# A minibinder at the surface of an XRE family regulator

## The starting design

The starting design is a 94-residue, three-helix minibinder against an XRE family transcriptional regulator from Pseudomonadota.

Target sequence: MKDIDEIRRDNLKLLEKECGSATAAANKLNMSPAQFTNLREGAKDSQTGKRRGMRKDTARRIEQAAGKPLGWLDIDHRAVATTSNSGPEGWDQLDAMGRAQVEAFIKGLLSRPPESHNADNDDRPSGD

Starting binder: SLEADVAQLRKLMFRNPESLGMFLRYMAAPGISEEDKAQMRRDYLEVVDEYDALIKKTLRKIFKAMGWSKGQARSRLAMLSAYMKQIREIARAQ

Predicted starting complex, target first:
Amino acid sequence: MKDIDEIRRDNLKLLEKECGSATAAANKLNMSPAQFTNLREGAKDSQTGKRRGMRKDTARRIEQAAGKPLGWLDIDHRAVATTSNSGPEGWDQLDAMGRAQVEAFIKGLLSRPPESHNADNDDRPSGD
Amino acid sequence: SLEADVAQLRKLMFRNPESLGMFLRYMAAPGISEEDKAQMRRDYLEVVDEYDALIKKTLRKIFKAMGWSKGQARSRLAMLSAYMKQIREIARAQ
């Protein structure tokens, strides 16, 4: 099992590929090309010999700047892409949020409701 | 423009199921500590709050451009609030 820092470095390589270059990716992520390269490679800690990791708050900022969902940088997307059974727990909630349901919900949001008898008008109070 | 605001609304709304799916996958992943899961839940709920506010802002611009009354707009904003509440409830249960 890959550790989280290896997963994050692999996903930075995916972002680089999407952007076309390390410089383009760095610009999209609002950092210098040097900062991007250091995160993608992981500078070795001279005391331990291990690659330095990325802070959690940095991972979240990268996701936001890249237009990716929260947590995207921490998921092994190669493993997900090769499996057909990666449905999460709570499938019913995810299914309710599915594309067709979002489309129908947007249409409902943009459907003008009828006026309420008691809303913002000069009519007498409702009664009978 | 109205067309641009509707396109923005769609973009924000489609992020909701995508973000929820990613969150659920994170919470189900083996090897993630309970502390990290708790932090991710807090962070995700903040993102939900941000999307809620952005979507409502975009909807108000659309409703104004369409000439809706205050009551009509409130009715549909309440629909959105119920939708976002369900997302928060799912997240808190994880």
């Amino acid at each position: 099992m890959k550790d989280i820092d290896e997963i994050r470095r692999d996903n930075l390589k995916l972002l680089e590929k999407e952007c076309g270059s390390a410089t383009a990716a760095a610009n999209k992520l609002n950092m210098s090309p040097a900062q991007f390269t250091n995160l993608r490679e992981g500078a070795k800690d001279s005391q331990t010999g291990k690659r330095r990791g990325m802070r959690k708050d940095t991972a979240r900022r990268i996701e936001q700047a890249a237009g990716k969902p929260l947590g995207w940088l921490d998921i092994d997307h190669r493993a997900v892409a090769t499996t057909s059974n990666s449905g999460p727990e709570g499938w019913d909630q995810l299914d309710a949020m599915g594309r067709a349901q979002v489309e129908a919900f947007i249409k409902g949001l943009l459907s003008r409701p009828p006026e309420s008898h008691n809303a913002d008008n000069d009519d007498r109070p409702s009664g009978d | 423009s109205l067309e641009a605001d509707v396109a923005q609304l769609r973009k924000l709304m489609f992020r909701n199921p995508e973000s929820l799916g990613m969150f659920l996958r994170y919470m189900a992943a083996p090897g993630i500590s309970e502390e990290d899961k708790a932090q991710m839940r807090r962070d995700y709920l903040e993102v939900v709050d941000e999307y809620d506010a952005l979507i409502k802002k975009t909807l108000r611009k659309i409703f104004k451009a369409m000439g809706w009354s205050k009551g009509q707009a409130r009715s549909r904003l309440a629909m959105l609030s119920a939708y976002m509440k369900q997302i928060r409830e799912i997240a808190r249960a994880q």

Every structure and binding outcome here comes from computation rather than experiment.

Binder helix 1 lies along a largely hydrophobic target helix, with V6, L9, M13, F14 and P17 covering target V102, F105, I106 and L110, and R10 forming a salt bridge with target E103. Farther along, binder M22 rests on a patch that includes target P69, W72 and I75. Helix 2 reaches target K56, L70, L109 and L110. The following loop and helix 3 meet the target's R112–E115 loop and its F105.

Each mutant is made from the best design so far, the incumbent, and compared with it. Replacements are always in the binder.

## Helix 1 and the loop before helix 3

As a result of P17L, predicted affinity increases. The helix 1 proline touches only target V102, whereas leucine also reaches target G98 and R99, and binder Q72 gains a hydrogen bond to target E115. The longer reach may help, as may removing a proline, which cannot donate a helical backbone hydrogen bond. This mutant becomes the incumbent.

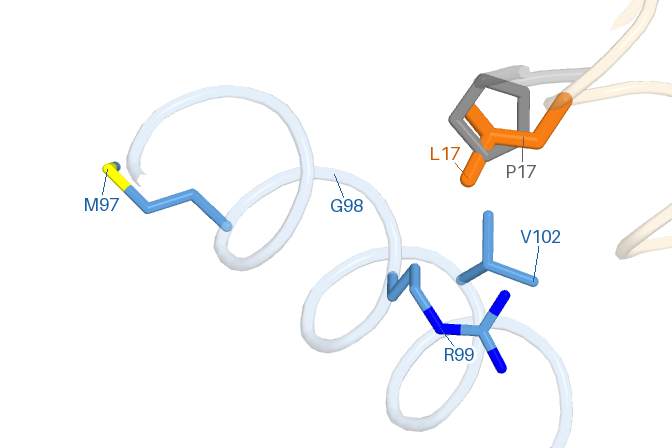
P17L beside target G98, R99 and V102, with the old side chain gray, the new one orange and target residues blue. Here and below, any dashes link polar atoms that lie close in one sampled model; the text follows the consensus of the predictions, so the two can differ.

Incorporating S69T is not expected to alter affinity. This loop serine only grazes target R112 and E115, and threonine makes no lasting contact, so there seems little to lose. Binder Q72 gives up its hydrogen bond to target E115 at no evident cost. The incumbent stays.

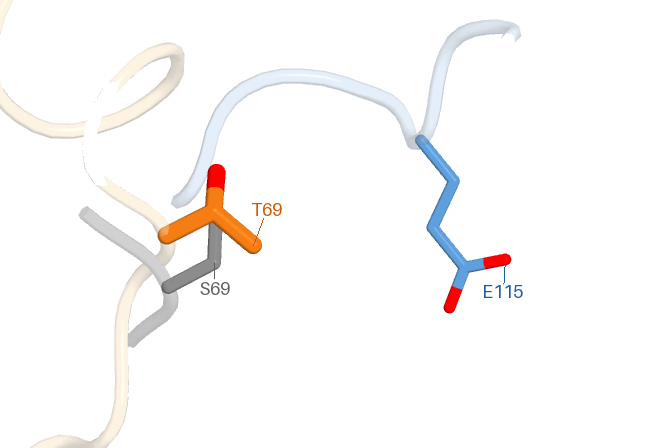
S69T with target E115.

What F14L produces is unaltered predicted binding. The helix 1 phenylalanine lies against target R99, V102 and E103. Leucine keeps R99 and V102, while binder R10 settles against target E103, suggesting that a smaller hydrophobic side chain suffices here. The replacement is not kept.

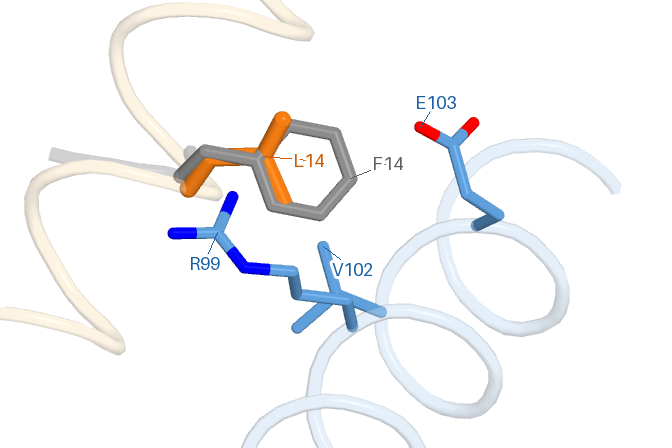
F14L with target R99, V102 and E103.

## Around target F105 and R112

The M66R/R76D/L80F/Y83F mutant is assessed next, and its predicted binding is stronger than the incumbent's. In helix 2, M66 only brushes target L110 and R112, whereas arginine hydrogen-bonds to their backbones. In helix 3, R76 bonds to the backbone of target G108 and S111, and aspartate trades this for a salt bridge with target R112. Binder F80 rests on target F105, which leucine scarcely reaches, and the ring at position 83 moves from target F105 to Q101 and V102.

The pose shifts as well. Binder L20 and L24 meet target W91, and binder E46 pairs with target K56, while binder L9, M13 and L17 lose target L110, I106 and V102, respectively. A better charge match and new hydrophobic contacts plausibly contribute, but this comparison cannot divide the credit. All four replacements join P17L in the incumbent.

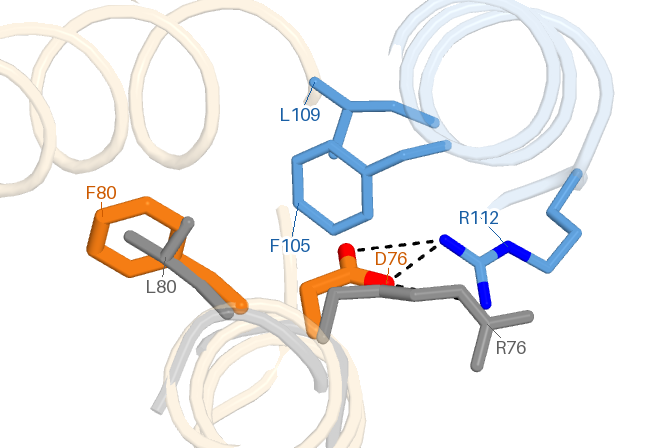
R76D and L80F with target F105, L109 and R112, the old binder laid onto the new pose.

The predicted effect of W68Y on binding is detrimental. The loop tryptophan spans target R112, P113 and P114. Tyrosine turns to target L109 and bonds to its backbone, and the pose shifts, breaking helix 2 contacts made by binder E46, E50 and Y51. The broad indole probably suits the target's proline rings better than a single ring does. W68 stays.

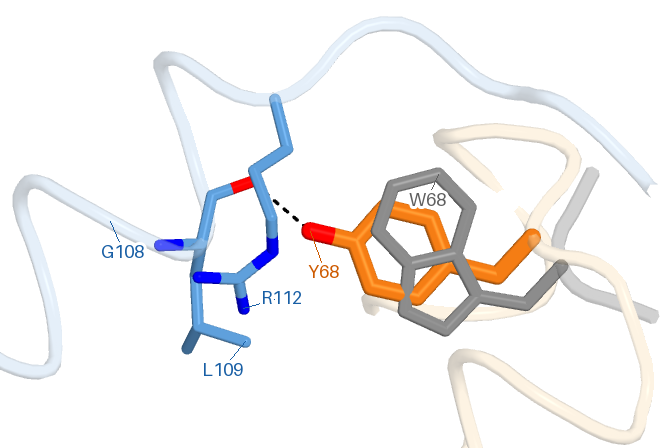
W68Y with target G108, L109 and R112, the old binder laid onto the new pose.

## Helix 1, the loops and the interface edges

As a result of R10K/Y26S/Q86N/I90V, computed affinity decreases. In helix 1, lysine preserves the salt bridge to target E103 and the contact with I106, and serine touches target I75, which tyrosine only skims. In helix 3, N86 loses a faint contact with target Q101, and V90 draws back from target L94. Shorter side chains may thin the packing, but no single cause stands out, and the mutant is dropped.

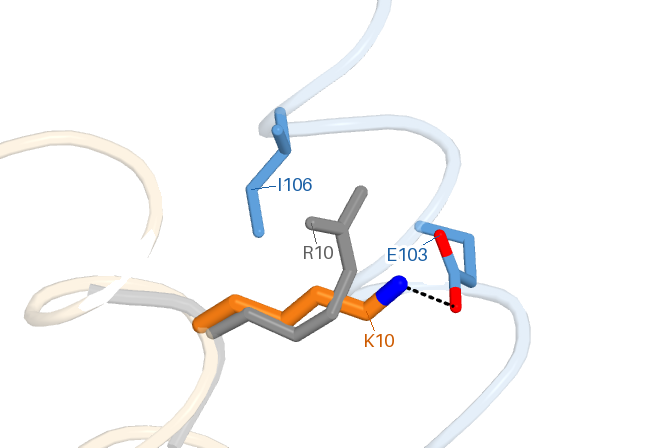
R10K with target E103 and I106.

Incorporating I32V/D36E/W68F/M79K is predicted to reduce affinity sharply. Loop position 32 has no stable target contact either way, and E36 in helix 2 loses the aspartate's contact with target M1. Binder F68 leaves target R112–P114 for L109. In helix 3, K79 still lies on target F105 but brings a positive charge near target R112. Lost loop coverage and repulsion are both plausible costs, though not separable here. None of these replacements is kept.

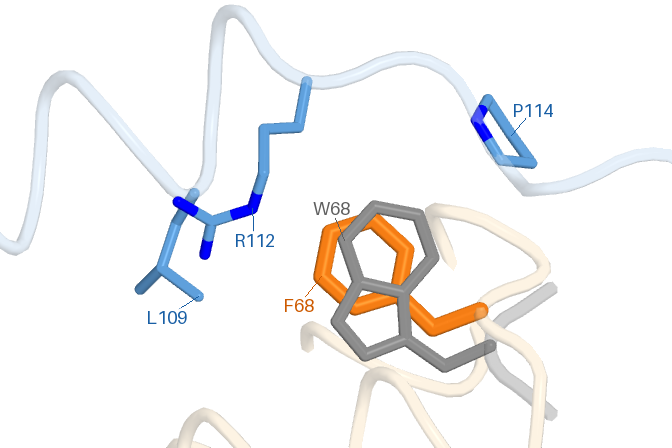
W68F with target L109, R112 and P114, the old binder laid onto the new pose.

What F14L produces in the current incumbent is unaltered modelled binding. Leucine now holds only target V102, releasing R99 and E103, while binder L17 gains target W91. Covering target V102 may be the main job of this position. F14 remains.

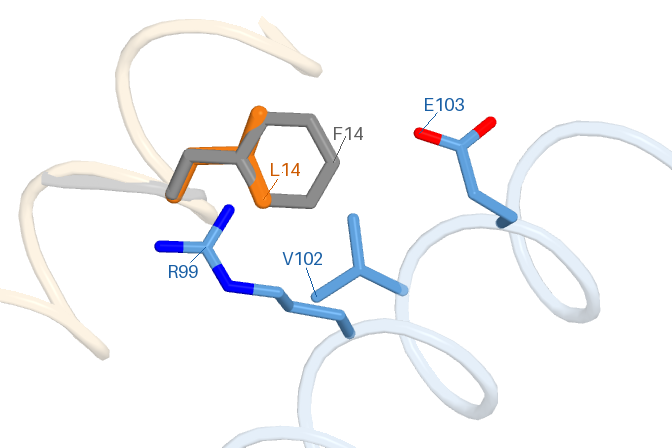
F14L beside target R99, V102 and E103.

For the K85R mutant, predicted binding is on par with the incumbent's. Neither side chain at this helix 3 position steadily engages the target, and the positive charge is conserved, which probably explains the indifference. K85 is retained.

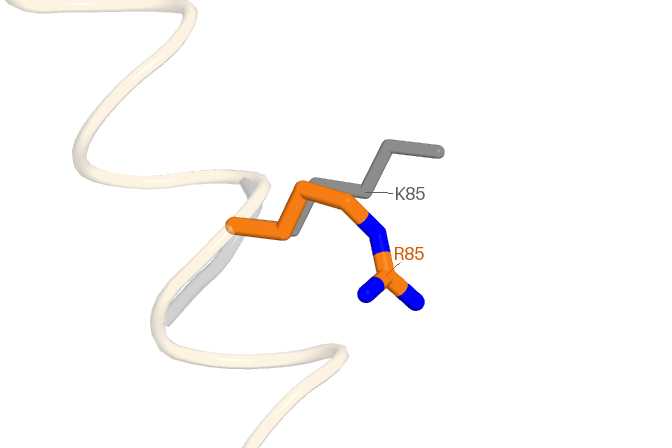
K85R, with no target residue close enough to draw.

The computed effect of F14M/M22A/Y26E/Q72E on binding is strongly detrimental. Binder M14 keeps target V102 and E103 but loses R99, and binder E26 sits closer to target I75 and V80 than tyrosine does. Alanine at 22 vacates the patch formed by target P69, G71, W72 and I75, leaving just a trace of contact with I75. In helix 3, Q72 hydrogen-bonds to the backbone of target P113 and E115, whereas glutamate lacks the amide donor and places a like charge near E115. The emptied patch and the repulsion are the likeliest costs, though neither is isolated. The incumbent stands.

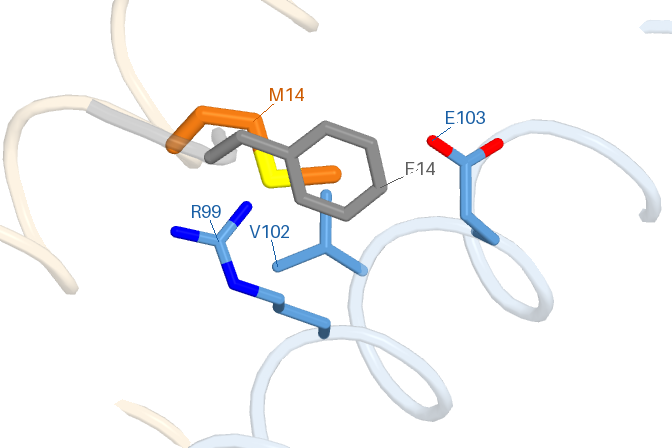
F14M with target R99, V102 and E103.

## Helices 2 and 3

As a result of D76A, predicted affinity decreases. Alanine touches target F105 but cannot form the aspartate's salt bridge with target R112, and binder F83 loses target V102. This single replacement suggests that the charge pair is worth more than a small hydrophobic contact, and D76 stays.

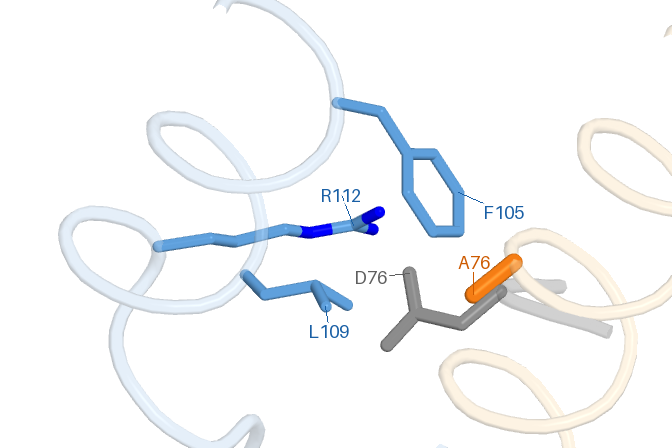
D76A with target F105, L109 and R112.

Incorporating L17Q/E50K/R66Y/F83R leaves expected affinity about the same. Binder Q17 keeps target G98 but loses R99, K50 lets go of target L70, and Y66 forfeits the arginine's backbone hydrogen bonds. Binder R83 exchanges packing against target Q101 and V102 for a hydrogen bond to Q101. The pose shifts, bringing binder R25 onto target W91 and replacing binder E46 with D36 as the partner of target K56. These gains may offset the losses. The incumbent is unchanged.

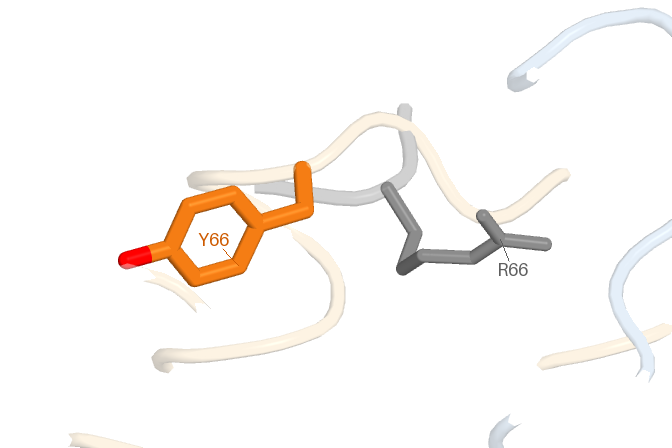
R66Y, the old binder laid onto the new pose, with no target residue close enough to draw.

## The loops of binder and target

What I32V produces is much weaker predicted binding. Neither residue, in the loop after helix 1, makes a lasting target contact. Elsewhere, binder E50, R66 and F80 lose their packing against target L70, L110 and F105, respectively. Local contacts do not explain so large a drop, although an effect on the binder's own fold is possible. I32 stays.

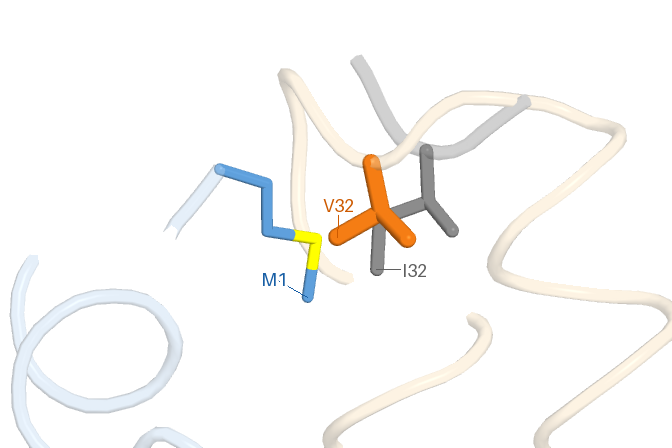
I32V with target M1.

The R15Q mutant has computed binding on par with the incumbent's. The helix 1 arginine bonds to the backbone of target G67 and lies against G67 and P69, while glutamine keeps only P69. Binder D43 gains a salt bridge with target K56, so the lost bond may be either minor or compensated. The replacement is not carried forward.

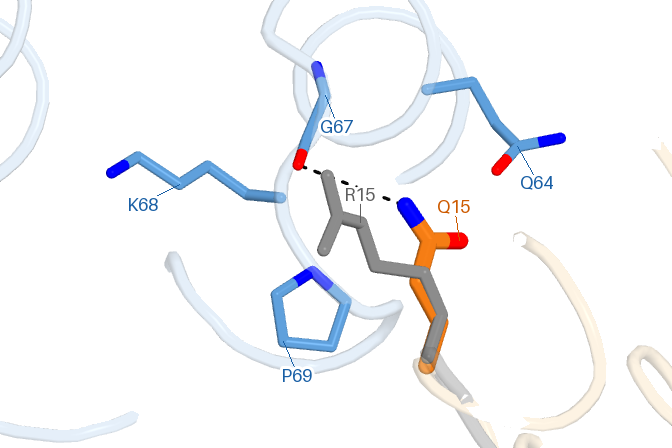
R15Q with target Q64, G67, K68 and P69.

The modelled effect of F14N/M40I/S69N/Q72I on binding is detrimental. Polar N14 hardly reaches target R99 and V102, and I40 in helix 2 loses faint contacts with target D74 and I75. Binder N69 drops the serine's hydrogen bond to target E115, and the I72 side chain cannot bond to the backbone of target P113 and E115. Poorer hydrophobic cover and lost polar contacts may share the cost. The mutant is set aside.

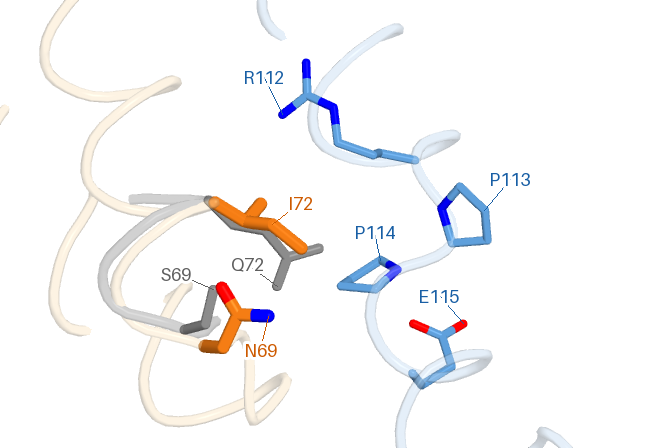
Q72I and S69N with target R112, P113, P114 and E115.

## Around target V80 and W91

As a result of M13I/R25Y/Q72H/F80W, predicted affinity falls steeply. In helix 1, I13 keeps target V102 but loses F105, while Y25 adds target G87 and P88 to the arginine's contact with V80. In helix 3, H72 loses the glutamine's backbone bonds and W80 leaves target F105. The pose shifts, and binder E46, E50 and Y51 lose contacts with target K56 and L70. Uncovering target F105 and releasing the target's P113–E115 stretch may outweigh the tyrosine's added reach. The incumbent holds.

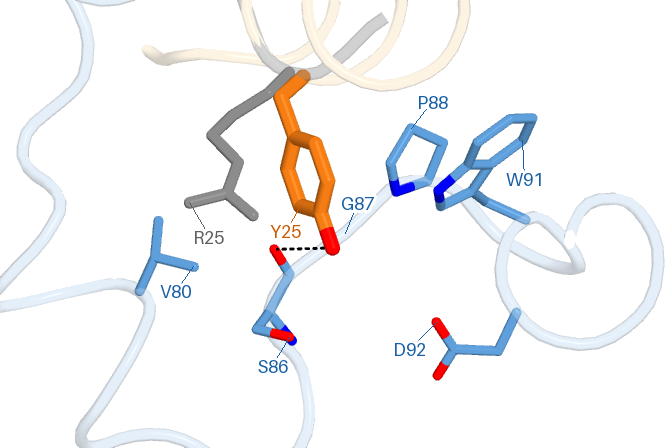
R25Y with target V80, G87, P88 and W91, the old binder laid onto the new pose.

Incorporating L24F is expected to reduce affinity greatly. The helix 1 leucine sits against target W91, and phenylalanine keeps that contact while adding target P88 and L94. The contacts alone do not explain the loss, though the larger, rigid ring may crowd a site that leucine fits. L24 is retained.

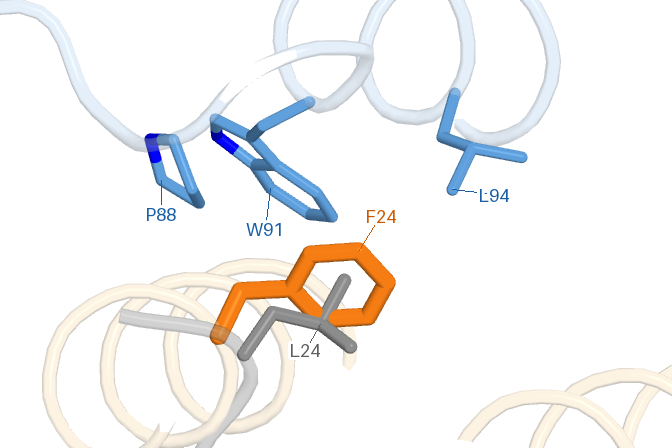
L24F with target P88, W91 and L94.

## The target's R112–P114 segment

What W68F produces on its own is far weaker predicted binding. Phenylalanine keeps target P114 and gains L109 but loses R112 and P113, and binder F83 slips off target V102. As with tyrosine, a single ring appears too small to span the segment that tryptophan covers. W68 remains.

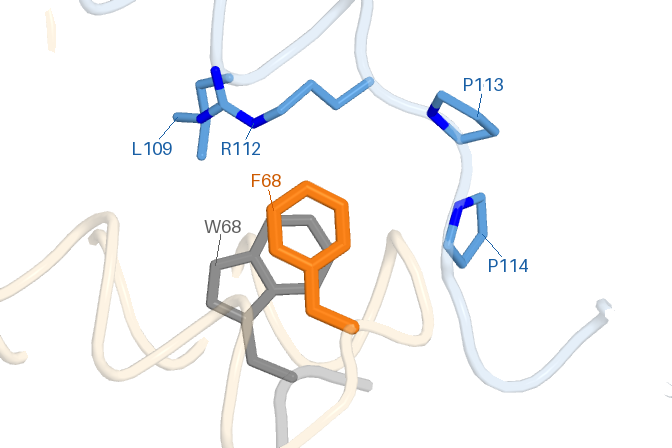
W68F with target L109, R112, P113 and P114.

For the D76Q mutant, predicted binding is weaker than the incumbent's. Glutamine lies against target F105 and L109 instead of pairing with target R112, and the helix 2 contacts with target K56 and L70 rearrange. Together with the alanine result, this suggests that position 76 needs negative charge and that polarity alone is not enough. The replacement is dropped.

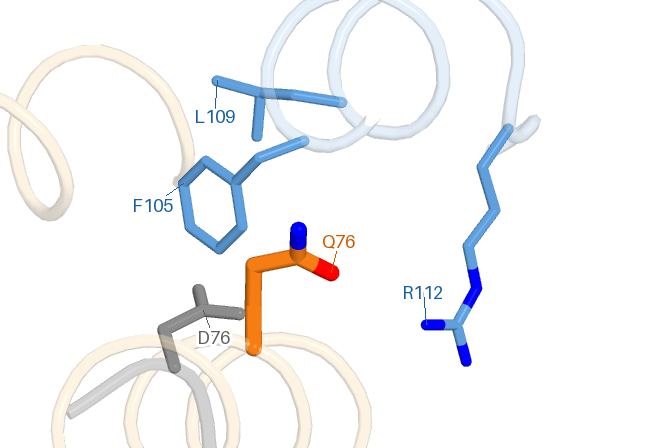
D76Q with target F105, L109 and R112.

## The whole interface

The best design overall is P17L/M66R/R76D/L80F/Y83F. It is predicted to bind better than the starting design, and its interface is modelled with confidence.

Final binder: SLEADVAQLRKLMFRNLESLGMFLRYMAAPGISEEDKAQMRRDYLEVVDEYDALIKKTLRKIFKARGWSKGQARSDLAMFSAFMKQIREIARAQ

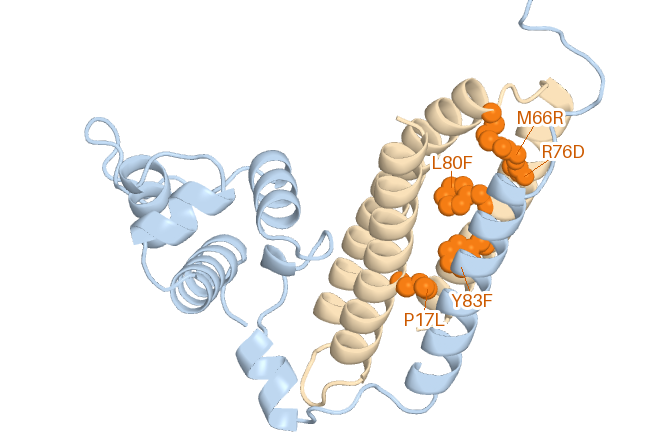
The final complex, with the target pale blue, the binder pale orange and side chains that differ from the start as orange spheres.

The predictions favor a binder that covers the target's hydrophobic V102–L110 helix face while holding the R112–E115 loop beyond it. The clearest preferences are tryptophan at binder position 68, across target R112–P114, aspartate at 76, opposite target R112, and leucine at 24, against target W91. Isoleucine at 32 is also favored, despite making no steady target contact. Leucine is preferred to proline at 17.

Combined replacements give less direct support for methionine at 22 on the target's P69–I75 patch, glutamine at 72 for backbone hydrogen bonds, and hydrophobic M13, M79 and F80 around target F105. Binder R66 and F83 belong to the best design but can be exchanged as part of a neutral combination. Leucine at 14, glutamine at 15 and arginine at 85 are tolerated without gain.

The predictions disfavor smaller aromatics at 68, uncharged residues at 76, phenylalanine at 24 and valine at 32. More tentatively, they also argue against placing a positive charge beside target R112 or a negative one beside target E115.